The target is Invasion protein, possibly a single domain of it, from Thalassobacter.

Target sequence: MKNHLKTAFAAIAMTVVSIAGASAQDVANNTPFGDWRVSCDAVSVSQTFCQLVQQQTVLDTNELAGRFAAFPAQNGGAILLAQVPIGVYLPGGAVFRLDDKDATPQQEMVWQRCLGPICEAAILLDEATVSQMSSSGAMLFGYRMDSDAEPIVLRVNLNRFGEGIEALRGAQ

Starting binder sequence: MKITKKELREELKKHGFDLMGISQLVQFLAIRSGENPEAASRLAIAKMFELADKIKDMPEDEQVEAIAEFLKEFFKEDIEID

Computed backbone of the complex, before any changes:
Amino acid sequence: MKNHLKTAFAAIAMTVVSIAGASAQDVANNTPFGDWRVSCDAVSVSQTFCQLVQQQTVLDTNELAGRFAAFPAQNGGAILLAQVPIGVYLPGGAVFRLDDKDATPQQEMVWQRCLGPICEAAILLDEATVSQMSSSGAMLFGYRMDSDAEPIVLRVNLNRFGEGIEALRGAQ
Amino acid sequence: MKITKKELREELKKHGFDLMGISQLVQFLAIRSGENPEAASRLAIAKMFELADKIKDMPEDEQVEAIAEFLKEFFKEDIEID
């Protein structure tokens, strides 16, 4: 005989604990982070390298003024690369400071090499510096083409810079 | 590709034990392995920037050991270092 009382299932939803985590995701080539975009290149059949890139040209000529690349460093923070035209006055340095009202100290990048039409400088940014750069929203980057030339100064947009670095770190 | 630690030392003496020298060595090894040398160099810089600075004052033998361990992990089965 079928009984009139049924097991009440209404009370017990087995609540699956939702693990609502933002998982690290692959970051697609050309994904924008403000004025930065993701640029990915294969290292090998099984390895890819992705970086944030931003380029600035002289408005009237479309000649390169500066190309910037940034990518996460293994132990935190980021590496920033700057490429400038060949012929740069190396002793004048490749320098930047944050574009903020607190007049943060200038930092000097280290020249790595000149190859073809480009000279490249690099700096290791610690996590605090990446955070400060992203918060300030811009930096002023400078170099000279001659010892007595006026410096070339570029305003480099840093909106979402830190977010972009963290997206690349999670994908690696 | 096989390289002895003695051969690695000689290549490092030619290129330098600093970030620039190691980066050039990575490009050379990437070409030999059929990899993208510029992308390999930048990936290597991302992984070793602090390592290069930390080892610069170590004895040469310790620098060679640290760089050998890095290259083994970086190139995996494409390199064997004795």
């Amino acid at each position: 005989m079928k009984n009139h009382l049924k097991t009440a299932f209404a009370a017990i939803a087995m609540t699956v604990v939702s693990i609502a985590g933002a998982s690290a995701q692959d970051v697609a080539n050309n994904t924008p982070f403000g004025d930065w975009r993701v640029s990915c290149d294969a290292v090998s059949v099984s390895q890819t390298f992705c970086q944030l890139v931003q380029q600035q040209t002289v408005l009237d000529t479309n000649e390169l003024a500066g190309r910037f690349a940034a990518f996460p460093a293994q132990n935190g923070g980021a590496i920033l690369l700057a490429q400038v035209p060949i012929g740069v006055y190396l002793p004048g340095g490749a320098v930047f400071r944050l574009d903020d009202k607190d007049a943060t100290p200038q930092q000097e990048m280290v020249w790595q090499r000149c190859l073809g039409p480009i000279c490249e400088a690099a700096i290791l940014l610690d996590e605090a510096t990446v955070s400060q750069m992203s918060s300030s929203g811009a930096m002023l980057f400078g170099y000279r083409m001659d010892s007595d030339a006026e410096p070339i100064v570029l305003r480099v947009n840093l909106n979402r810079f830190g977010e972009g670095i963290e997206a690349l770190r999670g994908a690696q | 590709m096989k390289i002895t630690k003695k051969e690695l030392r000689e290549e490092l003496k030619k290129h330098g034990f600093d970030l620039m020298g190691i980066s050039q060595l990575v490009q050379f090894l990437a070409i030999r392995s059929g990899e993208n040398p510029e992308a390999a160099s930048r990936l290597a810089i991302a992984k070793m920037f602090e390592l290069a600075d930390k080892i610069k004052d170590m004895p040469e033998d310790e620098q060679v050991e640290a760089i050998a361990e890095f290259l083994k992990e970086f190139f995996k089965e494409d390199i064997e270092i004795d």

All structures and outcomes here are computed predictions; nothing has been measured.

We begin by changing binder Ala40 to Val, Lys47 to Arg and Phe49 to Trp, all on helix 3. Ala40 grazes target Val43, Lys47 rests against target Gln74, and Phe49 covers target Ile79 and Leu124. With these replacements, the predicted hold on the target loosens greatly. No reliable bound arrangement emerges, so we can only suspect that tryptophan is too bulky. We keep the starting design.

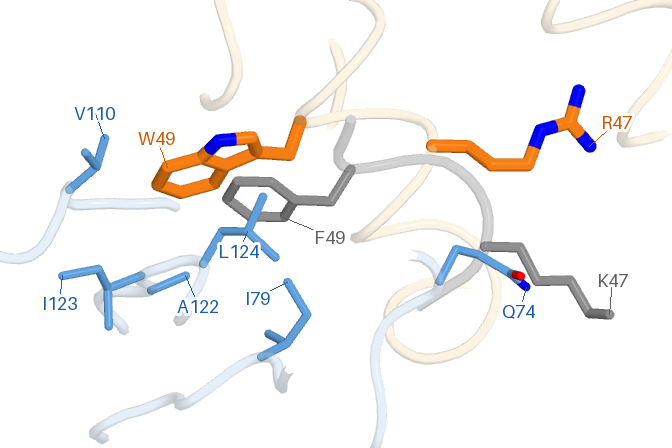
Binder Phe49 to Trp and Lys47 to Arg near target Gln74, Ile79 and Leu124, with old side chains gray, new ones orange and target residues blue. Dashes in these pictures mark polar contacts in a single prediction; a bond that most other predictions lack is treated as absent in the text.

Next we change binder Glu35 to Leu, Ala40 to Lys and Arg42 to Gln. The first two sit by target Ser44 and Val43. Arg42 lies against target Phe49, Phe71 and Leu81, hydrogen-bonds to target Gln51 and forms a salt bridge with target Glu120. Predicted binding is sharply diminished, and the binder cannot be placed with confidence. Glutamine lacks arginine's reach and charge, a plausible cause.

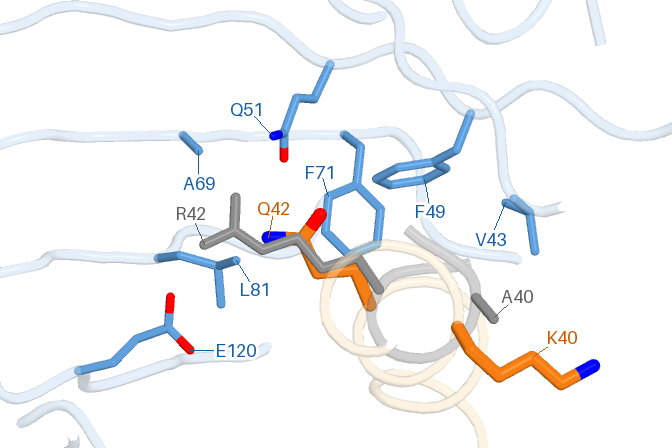
Binder Arg42 to Gln and Ala40 to Lys near target Val43, Gln51 and Glu120.

Now take binder Leu19 to Glu, Ala39 to Tyr and Arg42 to Tyr. Leu19 has no steady partner, Ala39 meets target Val43, and Arg42 holds the network just described. This variant is predicted to bind far worse than the start, again without a dependable pose. Tyrosine cannot replace the salt bridge, and may be crowded at position 39.

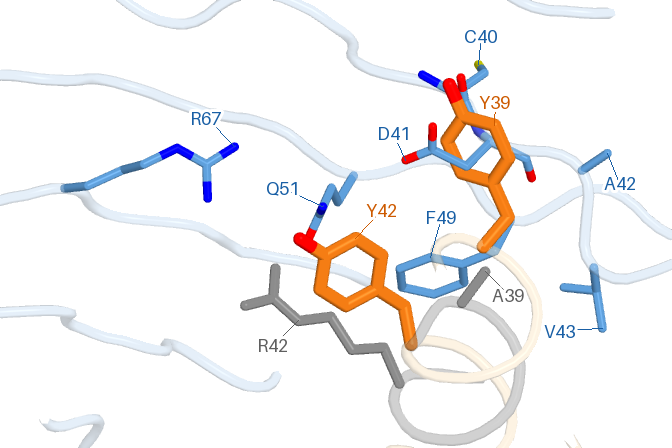
Binder Arg42 to Tyr and Ala39 to Tyr, laid onto the earlier pose, near target Val43, Phe49 and Gln51.

Consider binder Met20 to Pro, Gln27 to Glu and Ala46 to Gly. Met20 touches target Gln112, Gln27 hydrogen-bonds to target Arg113, and Ala46 meets target Phe71 and shares a backbone hydrogen bond with target Gln74. In this variant, predicted recognition improves, making it the best design so far.

Pro20 keeps its partner, Glu27 forms a salt bridge with target Arg113, and Gly46 only brushes target Ile79. Binder Phe49 gains target Ala122 and Ile123, while binder Glu50 stops leaning on target Asn75. The charge pair probably helps, and glycine may let helix 3 settle closer, but their effects cannot be separated.

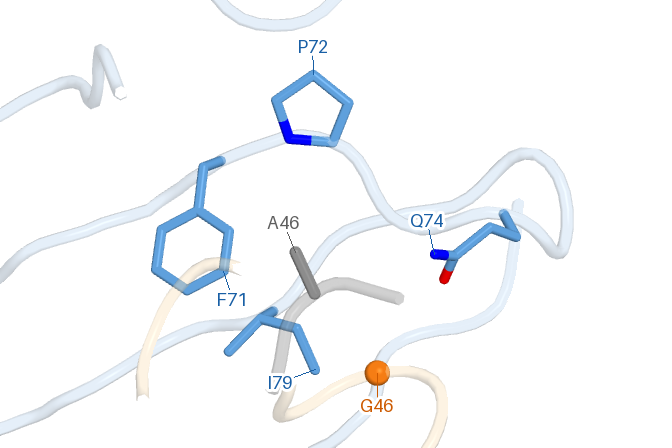
Binder Ala46 to Gly near target Phe71, Gln74 and Ile79.

From there we change binder Glu35 to Ala, Glu38 to Arg and Leu43 to Lys. Glu35 skims target Val43 and Ser44, Glu38 skims target Gln83, and Leu43 lies against target Val43, Gln47 and Phe49. The predicted effect on binding is a large reduction. None of the new residues keeps a steady contact. Perhaps lysine's charge suits that largely nonpolar patch poorly.

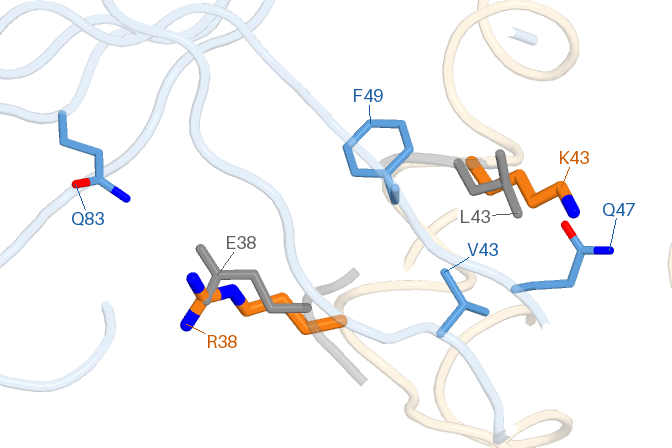
Binder Leu43 to Lys and Glu38 to Arg near target Val43, Phe49 and Gln83.

Another variant changes binder Pro20 to Gly, Gln24 to Gly and Lys47 to Asp. The old residues touch target Gln112, Arg113 (lightly) and Gln74, respectively. The modelled hold loosens relative to the best design so far. Contacts at positions 20 and 47 become marginal, although binder Ser23 gains a hydrogen bond to target Gln112. The glycines remove packing surface and may destabilize helix 2.

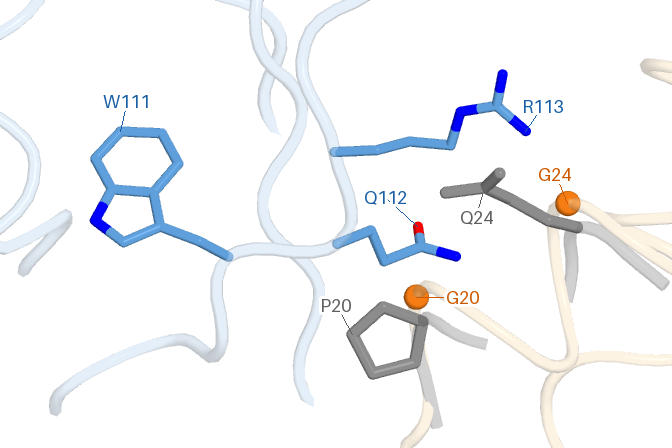
Binder Pro20 to Gly and Gln24 to Gly near target Gln112 and Arg113.

Now we change binder Glu35 to Leu, Lys47 to Glu and Glu50 to Ile. Glu35 grazes target Val43 and Ser44, Lys47 meets target Gln74, and Glu50 has no lasting partner. Predicted binding is enhanced, and all three replacements carry forward. Positions 35 and 47 keep their contacts, and Ile50 just reaches target Leu124. Such small changes do not clearly explain the gain.

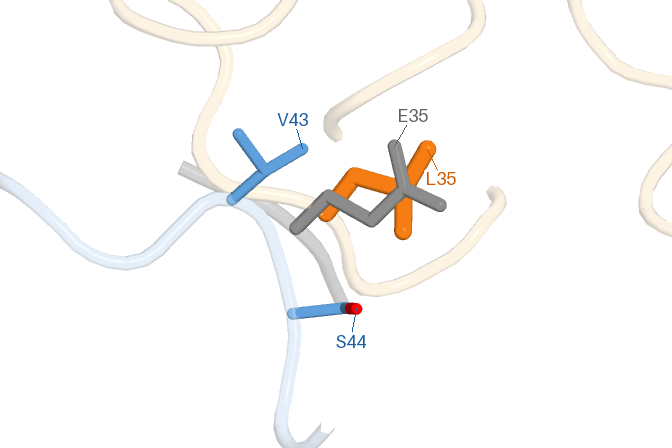
Binder Glu35 to Leu near target Val43 and Ser44.

Take binder Glu27 to Tyr, Asn36 to Val and Gly46 to Val. Glu27 pairs with target Arg113, the loop residue Asn36 hydrogen-bonds to the target backbone at Ala42 and Val43, and Gly46 brushes target Ile79 and Leu124. This variant is expected to bind far worse than the best design so far. The salt bridge and loop hydrogen bonds give way to simple packing, and the binder shifts. Val46, now against target Phe71 and Ile79, may act as a wedge.

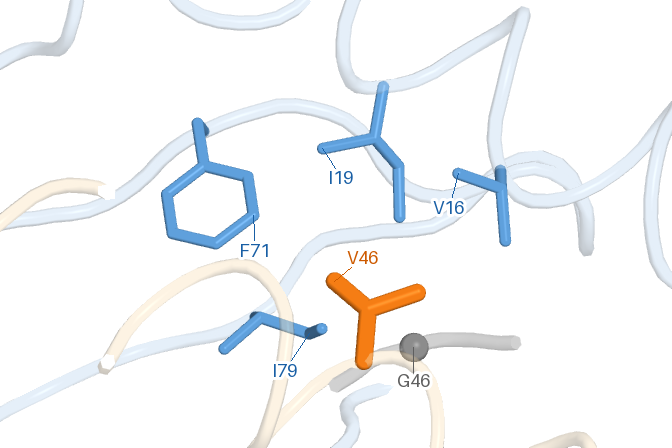
Binder Gly46 to Val near target Phe71 and Ile79, with the old binder laid onto the new pose.

Next come binder Glu27 to Trp, Leu35 to Asn and Phe49 to Val. Glu27 holds its salt bridge, Leu35 skims target Val43 and Ser44, and Phe49 spans target Ile79, Val110, Ala122, Ile123 and Leu124. Predicted recognition is poorer than in the best design so far. The binder moves, Trp27 lies on target Arg113 and Leu115, and binder Asn35 and Asn36 lose their contacts. Val49 misses target Val110 and Ala122. Both the lost charge pair and the thinner packing could contribute.

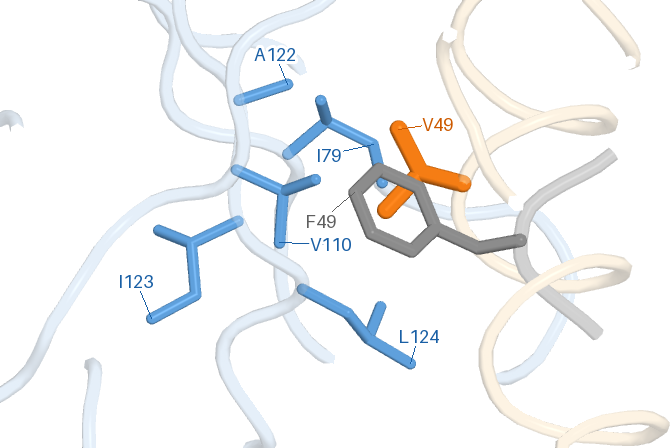
Binder Phe49 to Val near target Ile79, Val110 and Ala122.

Consider binder Asn36 to Asp, Gly46 to Ile and Phe49 to Met. Asn36 bonds to the target backbone, while the other two face the hydrophobic patch around target Ile79. The computed effect on binding is a large reduction, leaving no trustworthy pose. Isoleucine, branched like valine, may not fit at position 46.

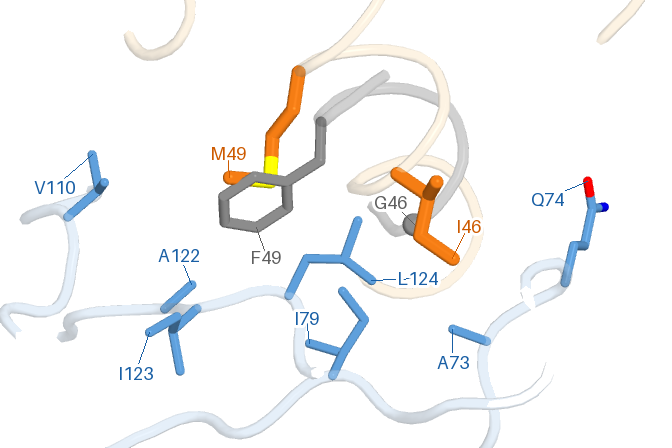
Binder Phe49 to Met and Gly46 to Ile near target Ala73, Ile79 and Leu124.

We next combine binder Phe49 to Met with Ala40 to Gln and Leu43 to Glu. Binder Phe49 covers the hydrophobic patch, Ala40 grazes target Val43, and Leu43 meets the target's own Phe49. The predicted hold loosens. Gln40 settles against target Val43 and Glu43 keeps its neighbor, but Met49 retains only target Ile123. A flexible chain probably covers this patch less well than a ring.

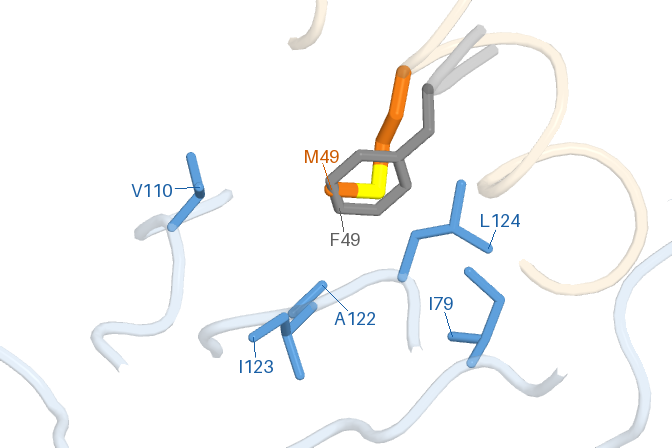
Binder Phe49 to Met near target Ile79, Ile123 and Leu124.

Now change binder Leu19 to Thr and Ile45 to Met. Leu19 by now touches target Val110 and Gln112, and Ile45 touches target Phe71 and Ile79. Predicted binding is enhanced, and this becomes the best design so far. Thr19 only grazes target Gln112, binder Pro20 picks up target Val110, and Met45 lies on target Ile79 and Leu81. Methionine's longer, unbranched chain may fit that strand surface better, though either replacement could be responsible.

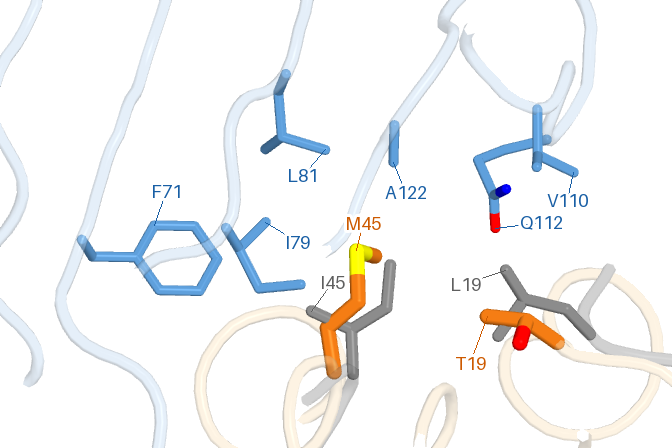
Binder Ile45 to Met and Leu19 to Thr near target Ile79, Leu81 and Gln112.

Another variant changes binder Leu43 to Glu, Met45 to Arg and Phe49 to Leu. Leu43 touches target Phe49, and the others cover the nonpolar surface around target Ile79. It is predicted to bind far worse, with no reliable placement. Putting charges against hydrophobic residues while removing the ring is probably costly.

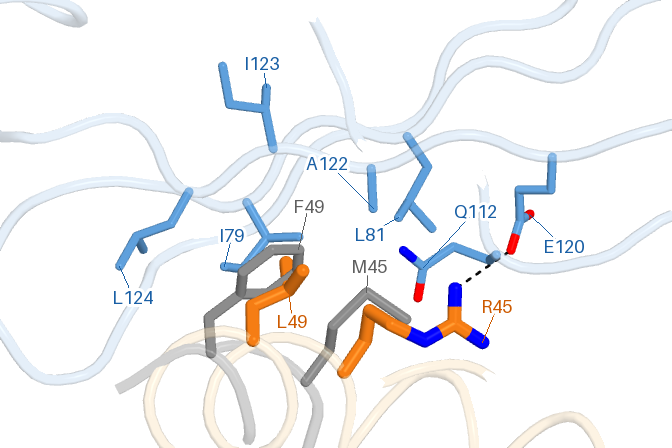
Binder Phe49 to Leu and Met45 to Arg near target Ile79, Leu81 and Leu124.

Take binder Ala40 to Phe, Leu43 to Gln and Phe74 to Ile. Ala40 brushes target Val43, Leu43 meets target Phe49, and Phe74, on helix 4, has no steady target contact. Predicted recognition improves over the best design so far, so we keep all three. Phe40 rests on target Val43, Gln43 retains target Phe49, and binder Ala39 now reaches that ring too. Ile74 still has no target partner. Fuller packing around these target residues is a reasonable explanation.

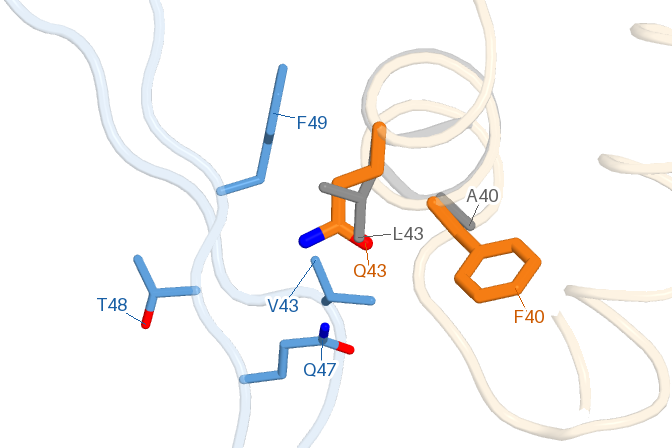
Binder Leu43 to Gln and Ala40 to Phe near target Val43, Gln47 and Phe49.

Now consider binder Gln24 to Asn, Met45 to Leu and Gly46 to Met. Gln24 skims target Arg113, Met45 covers target Ile79 and Leu81, and Gly46 grazes target Ala73, Ile79 and Leu124. The predicted effect on binding is a reduction. Asn24 hydrogen-bonds to target Arg113, and Met46 reaches target Ala73, Gln74, Asn75 and Leu124. However, Leu45 misses target Leu81, and binder Ile50 loses target Leu124. The new contacts may displace more useful ones.

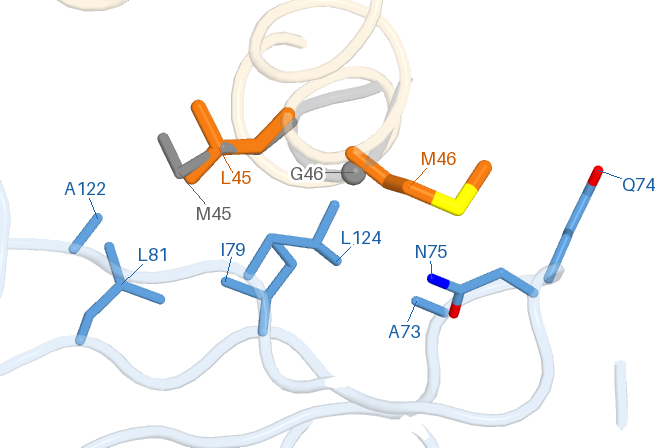
Binder Gly46 to Met and Met45 to Leu near target Gln74, Leu81 and Leu124.

The best design overall is therefore the variant that introduces Phe40, Gln43 and Ile74. It also carries Thr19, Pro20, Glu27, Leu35, Met45, Gly46, Glu47 and Ile50, and is predicted to bind far better than the start.

Final binder sequence: MKITKKELREELKKHGFDTPGISQLVEFLAIRSGLNPEAFSRQAMGEMFILADKIKDMPEDEQVEAIAEFLKEIFKEDIEID

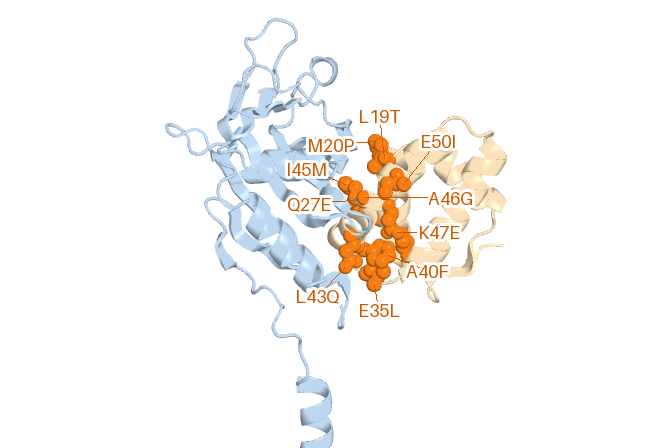
The final complex, with the target pale blue, the binder pale orange and side chains that differ from the start as orange spheres.

What does this target want? Replacements always come in groups here, so lessons about single positions are inferences. The predictions favor a hydrophobic face on binder helix 3: Phe49 over target Ile79, Val110 and Ala122 through Leu124, Met45 on target Ile79 and Leu81, and Ala39 and Phe40 around target Val43. They also favor polar anchors on the binder: Arg42 for target Gln51 and Glu120, Glu27 for target Arg113, and Asn36 for the target backbone at Ala42 and Val43. In the binder, they argue against bulk at position 46, charge at 43 or 45, glycines at 20 and 24, and giving up Phe49 or any of the polar anchors.